A lysine stands out from a helix of our target, a DNA-binding transcriptional regulator of the MarR family, offering a positive charge at the end of a long hydrocarbon arm. What should an antibody set against it and its neighbours?

Here is the target: MSTPAEHPRHQLNEVVHSPVRFSIMAALAKAESLDFKDLRDAIQVSDSVLSKQLSILEKAEFVKIKKSFAGKFPRTSASLTVAGRDVWAAHLQTLREIAGG

Here is the starting antibody Fv: VH: EVQLVQSGAEVKKPGASVKVSCKASGYTFTYLPMHWVRQAPGQGLEWIGGILRYSGRAFYRRKFQGRVTMTADTSTSTVYMELSSLRSEDTAVYYCARFDYLSDEPKSYWGQGTLVTVSS VL: DVQVTQSPSSLSASVGDRVTITCRSSQSLSSIIGYNNLSWYLHKPGKAPQLLIYEASKRASGVPDRFSGSGSGTDFTLTISSLQPEDFATYYCQQDLPRLLTFGQGTKVEIK

Backbone model:
């Protein structure tokens, strides 16, 4: 006989499993990088909300923030790190398992 | 509630190594770093390094590179810090800590501390 | 590594005094997305360090409003508007840029 496994929800990543952070991860997983403004508009949040949520993801090392210039204008962009892509894929697999796949 | 429980006090001779454990319970952030901080007698707080539990990736203050190794055991929610080539100036209380500044209720969490004494 | 330096190293003050402690970083602690990676701690012997201020200026839960933080970039200030007997302690600034963390050397506040 087998011992019951722990329920899959305990494998969910709490940093990723927030509505806004999940949306950020999803958007960045589809793109190599996104500018701050484009990401903000895509997930429909304010500048201050996006800044806070990106800071959380950056400190977890799931997102990298880069400053560059388009001519004279500063451009801030975000992209997933290797760890970010890995945690995203694992999180989706856990969600699939919970949903009964 | 989150609790960080560390292993007990150690007495070591110069040149030896020490390995301190820190077990997290109650609630565990698997993807935020666990940090190690020490305080020598009469001195301030000194950061040693940290480890991302999920990936096992550690990062160290340059002063300690080459002498410190941090590891994690995710199955037991425990992180370890090993400091080698001990000197008398390594005598300190060693803390594990987690700094959660970006959550809905920012807090810091500290272990109870582990006294490491290095004497001949 | 990032250096953070506090000033003064110690001070003596009376209950009711306004106390100001500064923290200077060797590089900017303000991220390009506007987040300030600077926190302030109060530490008494035998107790865990207590978070006072995060993000340079935001008070942690339960921290009295006599504590305030300000600053950005490389220069930050902790102010205690009216010192109380329980405020006798050592204060630390802390930077937490990604993969890095540094405490200042501490400021000991003694009650006269």

HC and LC mark the binder's heavy and light chains, each numbered sequentially, and residues with neither mark belong to the target. Every structure and outcome here comes from comparing computed models, and nothing is measured.

Is tryptophan in place of LC Asn37 expected to increase affinity? Yes, a large increase is expected, and we keep the change. The starting design has no reliable pose, whereas this variant has one, with the CDR-L1 tryptophan resting against Ser55 and our lysine, Lys59. In this background, the broad ring may supply enough contact to settle the binder on the helix.

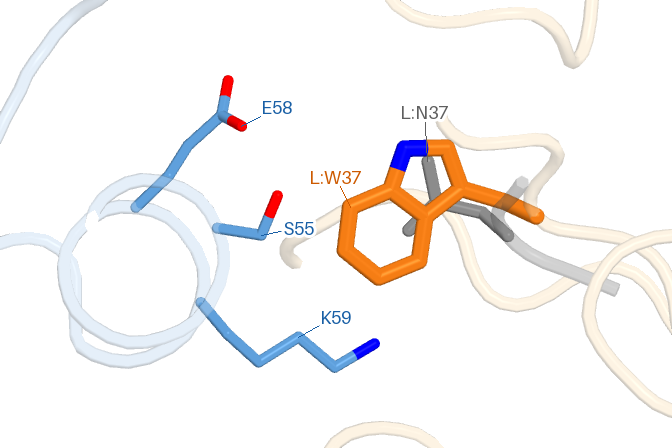
Tryptophan (orange) in place of LC Asn37 (gray), with target Ser55, Glu58 and Lys59 (blue). In every panel, a dashed line is a polar contact in that particular model; the text follows the consensus of the predictions, so the two can differ.

How does glutamate in place of HC Tyr101 stack up against the best design so far? It is predicted to come out ahead, so we carry it forward. The CDR-H3 tyrosine has no steady partner, while glutamate forms a salt bridge with Lys59. Reaching that lysine plausibly helps, although other contacts shift too: HC Tyr31 leaves Ile56 for Asn13 and Glu14.

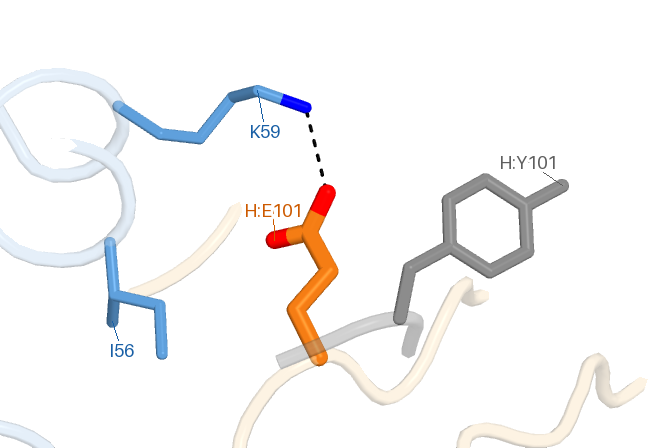
Glutamate in place of HC Tyr101, near Ile56 and Lys59, with the old binder laid onto the new pose.

With alanine in place of HC Pro33, does binding match, exceed or fall short of the best design so far? It falls short in the prediction, and proline stays. Proline only grazes Lys59, and alanine has no lasting contact. Meanwhile HC Tyr31 loses Glu14 and HC Leu102 loses Val15, despite new contacts elsewhere. The rigid proline may serve mainly to shape CDR-H1.

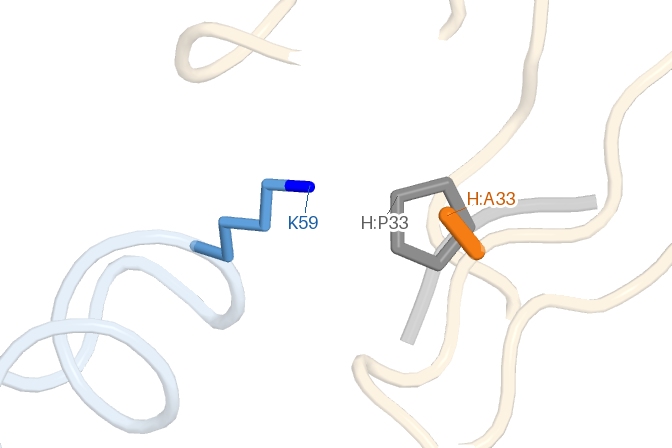
Alanine in place of HC Pro33, near Lys59.

Suppose a colleague thinks that leucine in place of LC Ile32, together with asparagine in place of LC Trp37, weakens binding. Would you agree? The predicted binding is comparable, and neither change is kept. Leucine holds on to Lys67 but gives up Ile65 and Thr76, while asparagine trades the ring's packing for a hydrogen bond to Lys59. With HC Glu101 present, the tryptophan seems dispensable, though the paired change clouds that reading.

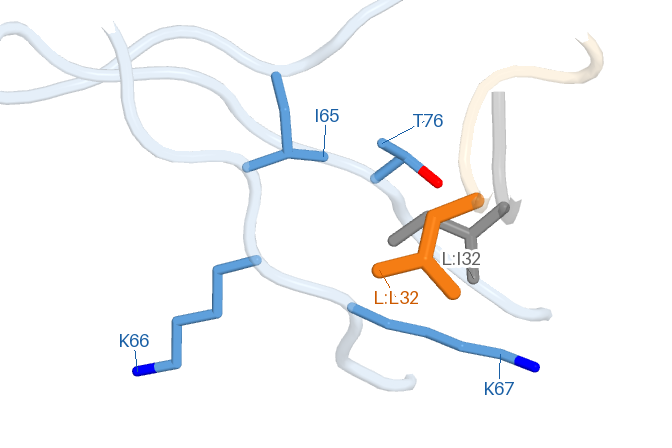
Leucine in place of LC Ile32, near Ile65, Lys66, Lys67 and Thr76.

Should we expect higher affinity from arginine in place of LC Asp96 plus glycine in place of LC Arg99? No, a large decrease is expected, and we drop both. In CDR-L3, the original aspartate forms a salt bridge with Lys59, and the original arginine forms one with Glu61. The variant has no dependable pose. Facing a lysine with a positive charge and removing a glutamate's partner could both hurt, and we cannot divide the blame.

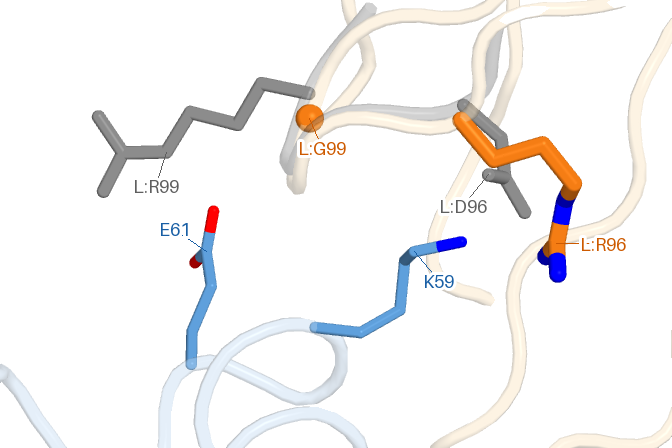
Arginine in place of LC Asp96 and glycine in place of LC Arg99, laid onto the earlier pose near Lys59 and Glu61.

Where does valine in place of LC Ala56 stand against the best design so far? Its computed binding is stronger, and valine is kept. Neither residue at this CDR-L2 position steadily touches the target, so direct contact does not explain the gain. Elsewhere, HC Leu52 meets Ala60, HC Tyr54 meets Ala83 and LC Tyr35 meets Ser51, while contacts with Glu14 and Thr76 are lost. Perhaps the binder sits a little differently.

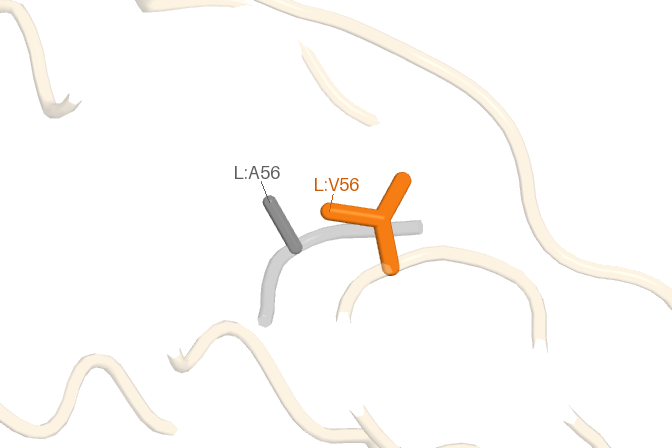
Valine in place of LC Ala56, with no target residue close enough to draw.

Does lysine in place of LC Arg99 preserve binding, improve it or weaken it? It is predicted to preserve it, so arginine stays. Lysine lies against Glu61 and maintains the salt bridge, which suggests that either long, positive side chain can serve here.

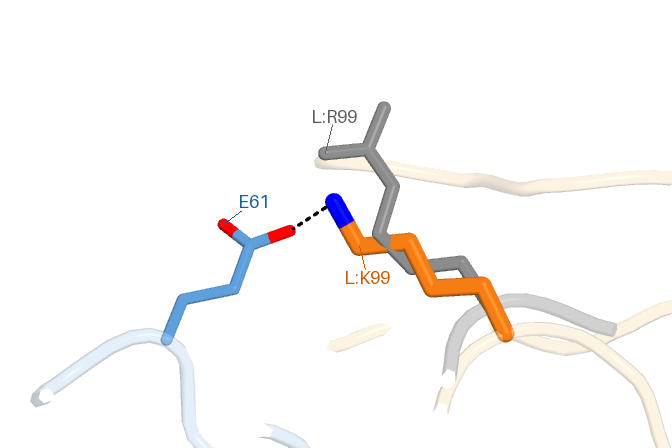
Lysine in place of LC Arg99, near Glu61.

Is it true, as our colleague suspects, that valine in place of HC Leu32 binds more poorly? Yes, according to the prediction, and we keep leucine. From CDR-H1, leucine nestles against Val15, Lys59 and Ala60, whereas valine merely brushes Val15. HC Tyr54 also loses Ala83. Valine is hydrophobic too, but with one carbon fewer it probably cannot span this patch.

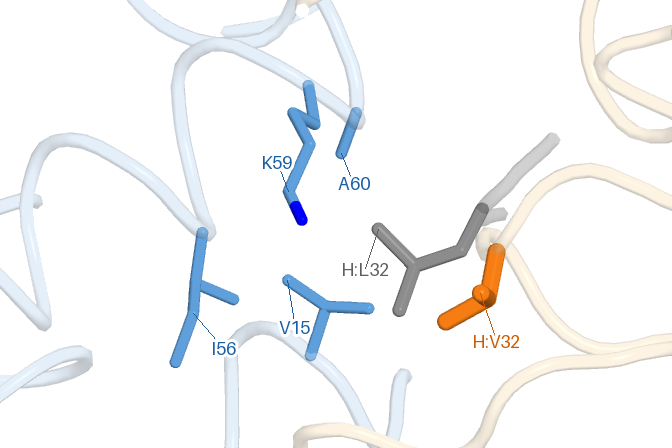
Valine in place of HC Leu32, near Val15, Ile56, Lys59 and Ala60.

Is isoleucine in place of HC Glu101 expected to raise affinity? No, little difference is expected, and glutamate remains. The salt bridge gives way to packing against Lys59, while HC Tyr54 exchanges Ala60, Phe62 and Ala83 for Val87. Remember the lysine's hydrocarbon arm: nonpolar contact with it may make up for the lost charge pair.

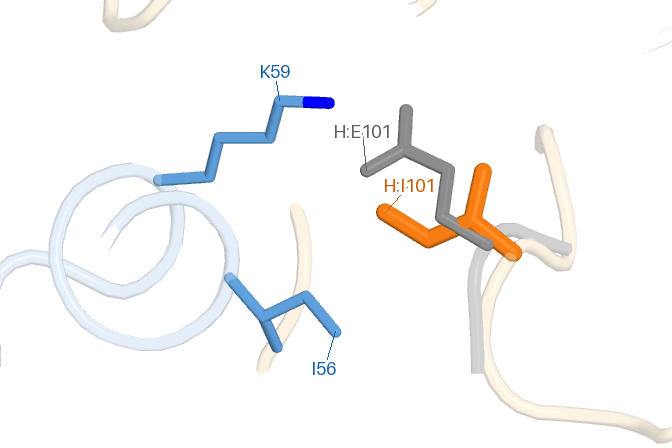
Isoleucine in place of HC Glu101, near Ile56 and Lys59.

How does aspartate in place of HC Glu101, combined with proline in place of LC Trp37, compare with the best design so far? It is ahead on predicted binding, and both changes go forward. The shorter acid keeps the Lys59 salt bridge and also touches Ile56. Proline gives up all of tryptophan's contacts with Lys52, Ser55, Ile56 and Lys59.

Elsewhere, the backbones of HC Leu102 and HC Asp104 gain hydrogen bonds to Arg21 and Lys52 respectively, and LC Ile33 reaches Asp47. Smaller side chains may let the loops draw closer, but neither change can be credited alone.

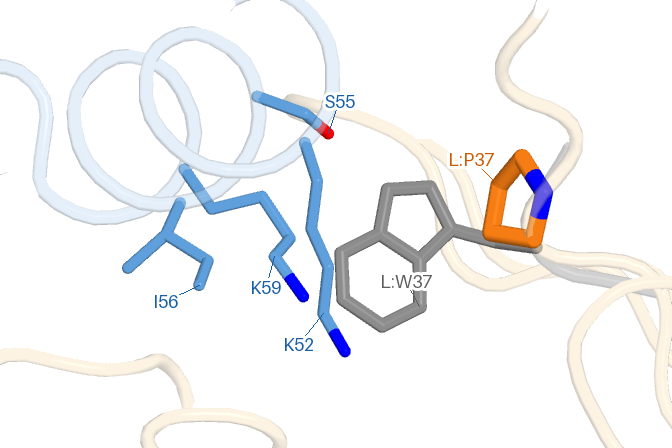
Proline in place of LC Trp37, near Lys52, Ser55, Ile56 and Lys59.

Does arginine in place of LC Pro98 equal, beat or trail the best design so far? Its modelled binding trails, so proline stays. Proline fits against Glu58 and Lys59, while arginine hardly reaches Glu58 and forms no salt bridge. Packing between LC Asp96 and Lys59 is lost as well. A compact ring seems to suit this spot better than a flexible charged chain, even with an acid nearby.

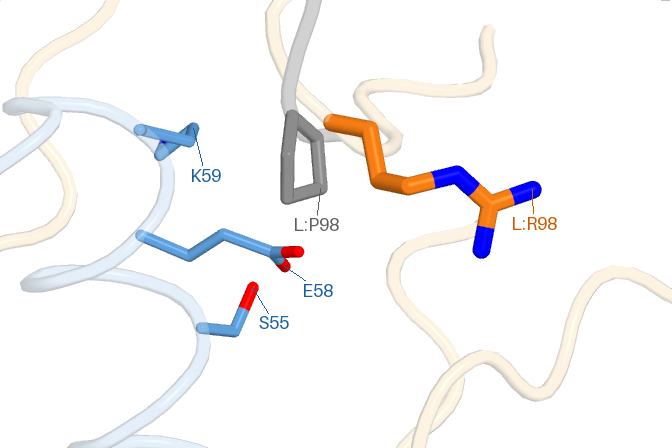
Arginine in place of LC Pro98, near Ser55, Glu58 and Lys59.

Our colleague expects isoleucine in place of HC Leu102 to weaken binding. Does it? No, computed binding is comparable, and leucine remains. Isoleucine loses Val15 but still lies against Glu14 and Arg21, with the backbone hydrogen bond to Arg21 intact. Moving the branch of this side chain appears tolerable.

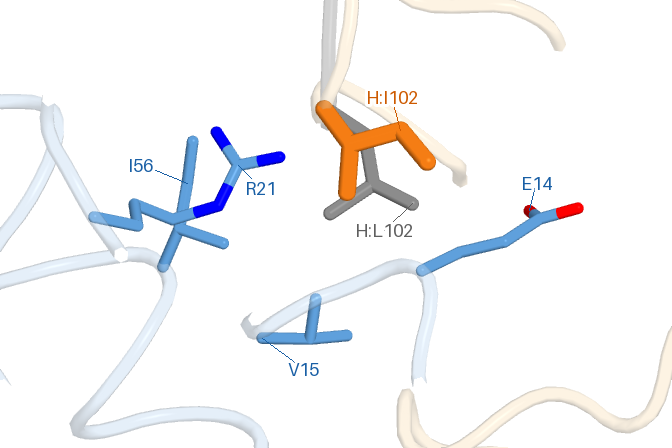
Isoleucine in place of HC Leu102, near Glu14, Val15, Arg21 and Ile56.

Would you expect asparagine in place of LC Ile33 to increase affinity? No real difference is predicted, and isoleucine stays. Isoleucine touches Asp47 and bonds to Ser51 through its backbone. Asparagine instead meets Phe36 and hydrogen-bonds to Thr76, while LC Ile32 takes over the bond to Ser51. The loop seems to exchange one set of contacts for an equivalent one.

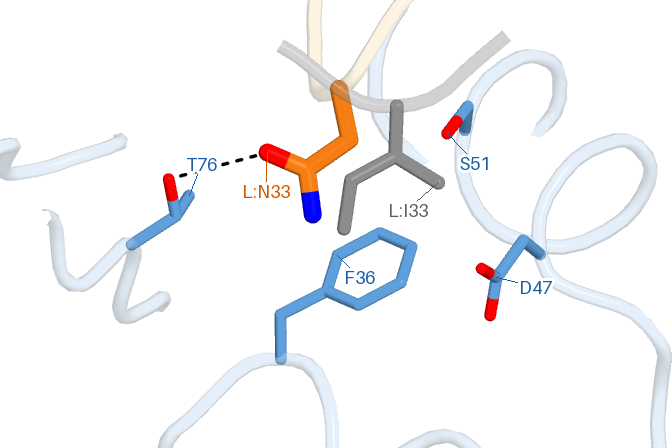
Asparagine in place of LC Ile33, near Phe36, Asp47, Ser51 and Thr76.

How does leucine in place of LC Ile32 fare on its own? It is predicted to be roughly level with the best design so far, and is not kept. A faint touch on Thr76 becomes contact with Ser51, and the backbone of LC Ser31 bonds to Lys67. New contacts need not add up to a gain.

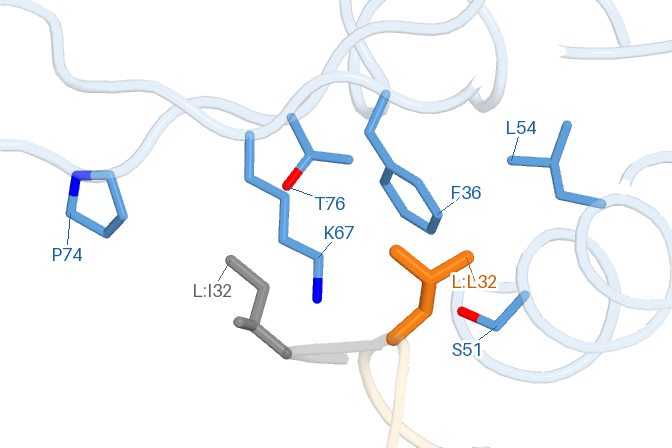
Leucine in place of LC Ile32, near Phe36, Ser51, Lys67 and Thr76.

With aspartate in place of LC Ser31, does binding hold, rise or fall? It holds in the model, and serine stays. Serine skims Lys67, and aspartate makes fuller contact without forming a salt bridge. The bridge from LC Arg99 to Glu61 disappears, so that pairing may not be essential by itself.

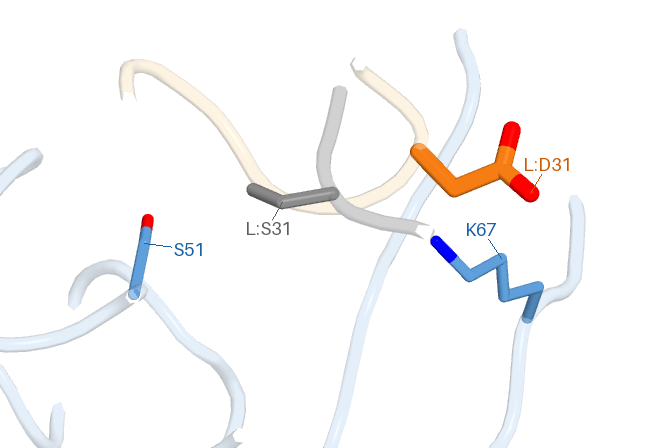
Aspartate in place of LC Ser31, near Ser51 and Lys67.

Does glutamine in place of HC Ser103 bind more poorly, as our colleague supposes? No, predicted binding is similar, and we stay with serine. Both residues only graze Lys52, so the longer polar side chain apparently finds nothing more to hold.

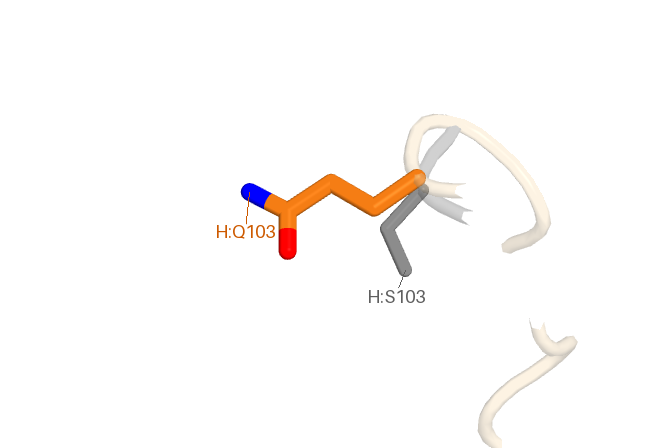
Glutamine in place of HC Ser103, with no target residue close enough to draw.

Is tyrosine in place of HC Leu52 expected to strengthen binding? No, a decrease is expected, and leucine is retained. Tyrosine preserves the CDR-H2 contacts with Ala60 and Glu61, and even adds a hydrogen bond to the backbone of Lys59. These contacts do not explain the loss, though the larger ring may be awkward to accommodate.

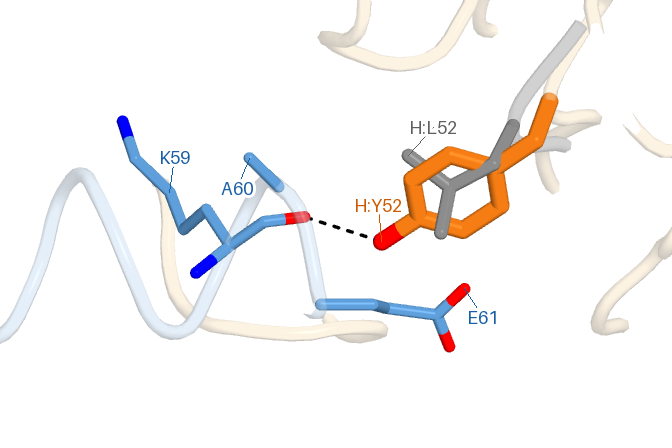
Tyrosine in place of HC Leu52, near Lys59, Ala60 and Glu61.

How does histidine in place of HC Tyr31, with tryptophan in place of HC Leu102, measure up to the best design so far? It is predicted to fall far behind, and neither is kept. Histidine maintains contact with Asn13 and Phe62 and adds a hydrogen bond to Asn13. Tryptophan keeps Glu14 and the backbone bond to Arg21, but loses leucine's packing against Val15 and Arg21. HC Asp104 also loses its backbone bond to Lys52. The bulky ring may displace CDR-H3, although this pair cannot isolate the cause.

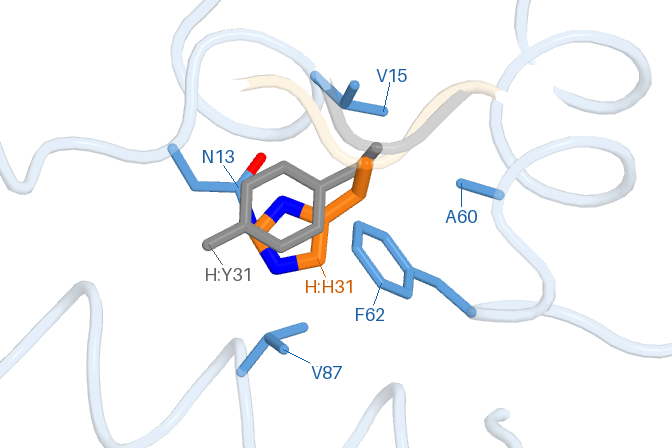
Histidine in place of HC Tyr31, near Asn13, Val15, Ala60, Phe62 and Val87.

The best design overall has aspartate in place of HC Tyr101, proline in place of LC Asn37 and valine in place of LC Ala56. Its interface is modelled with confidence, and it is predicted to bind far better than the start.

Here is its sequence: VH: EVQLVQSGAEVKKPGASVKVSCKASGYTFTYLPMHWVRQAPGQGLEWIGGILRYSGRAFYRRKFQGRVTMTADTSTSTVYMELSSLRSEDTAVYYCARFDDLSDEPKSYWGQGTLVTVSS VL: DVQVTQSPSSLSASVGDRVTITCRSSQSLSSIIGYNPLSWYLHKPGKAPQLLIYEVSKRASGVPDRFSGSGSGTDFTLTISSLQPEDFATYYCQQDLPRLLTFGQGTKVEIK

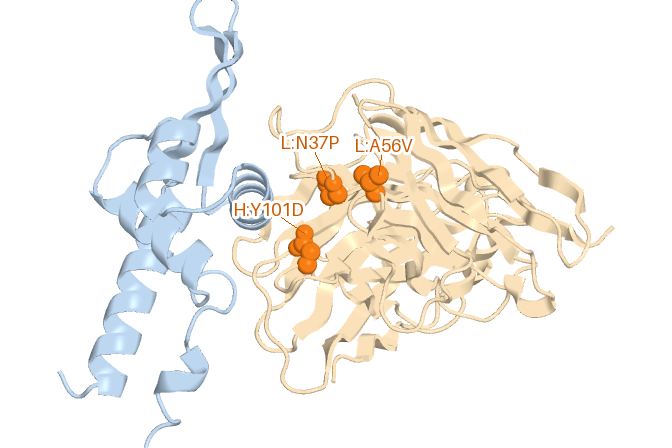
The final complex, with the target pale blue, the binder pale orange and the side chains that differ from the start as orange spheres.

So what does this target want? The predictions favor surrounding Lys59, with acids at HC 101 and LC 96 and close packing from HC Leu32 and LC Pro98, although isoleucine does about as well as glutamate at HC 101. Complementary charges flank that centre: HC Asp104 and LC Glu55 pair with Lys52, while HC Arg57 and an arginine or lysine at LC 99 pair with Glu61. Medium aliphatic side chains are favored at HC 52, against Ala60, and at HC 102, against Glu14 and Arg21. Tyrosines at HC 31 and HC 54 cover Phe62, and LC Tyr35 lies along Ser51, Lys52 and Ser55.

The predictions also favor valine at LC 56, away from the target, and leave some freedom at LC 31 to 33 and HC 103. They argue against shortening HC Leu32, giving up HC Pro33 or LC Pro98, and putting tyrosine at HC 52. Most of all, they disfavor disrupting the charges at LC 96 and LC 99 together, or combining histidine at HC 31 with tryptophan at HC 102.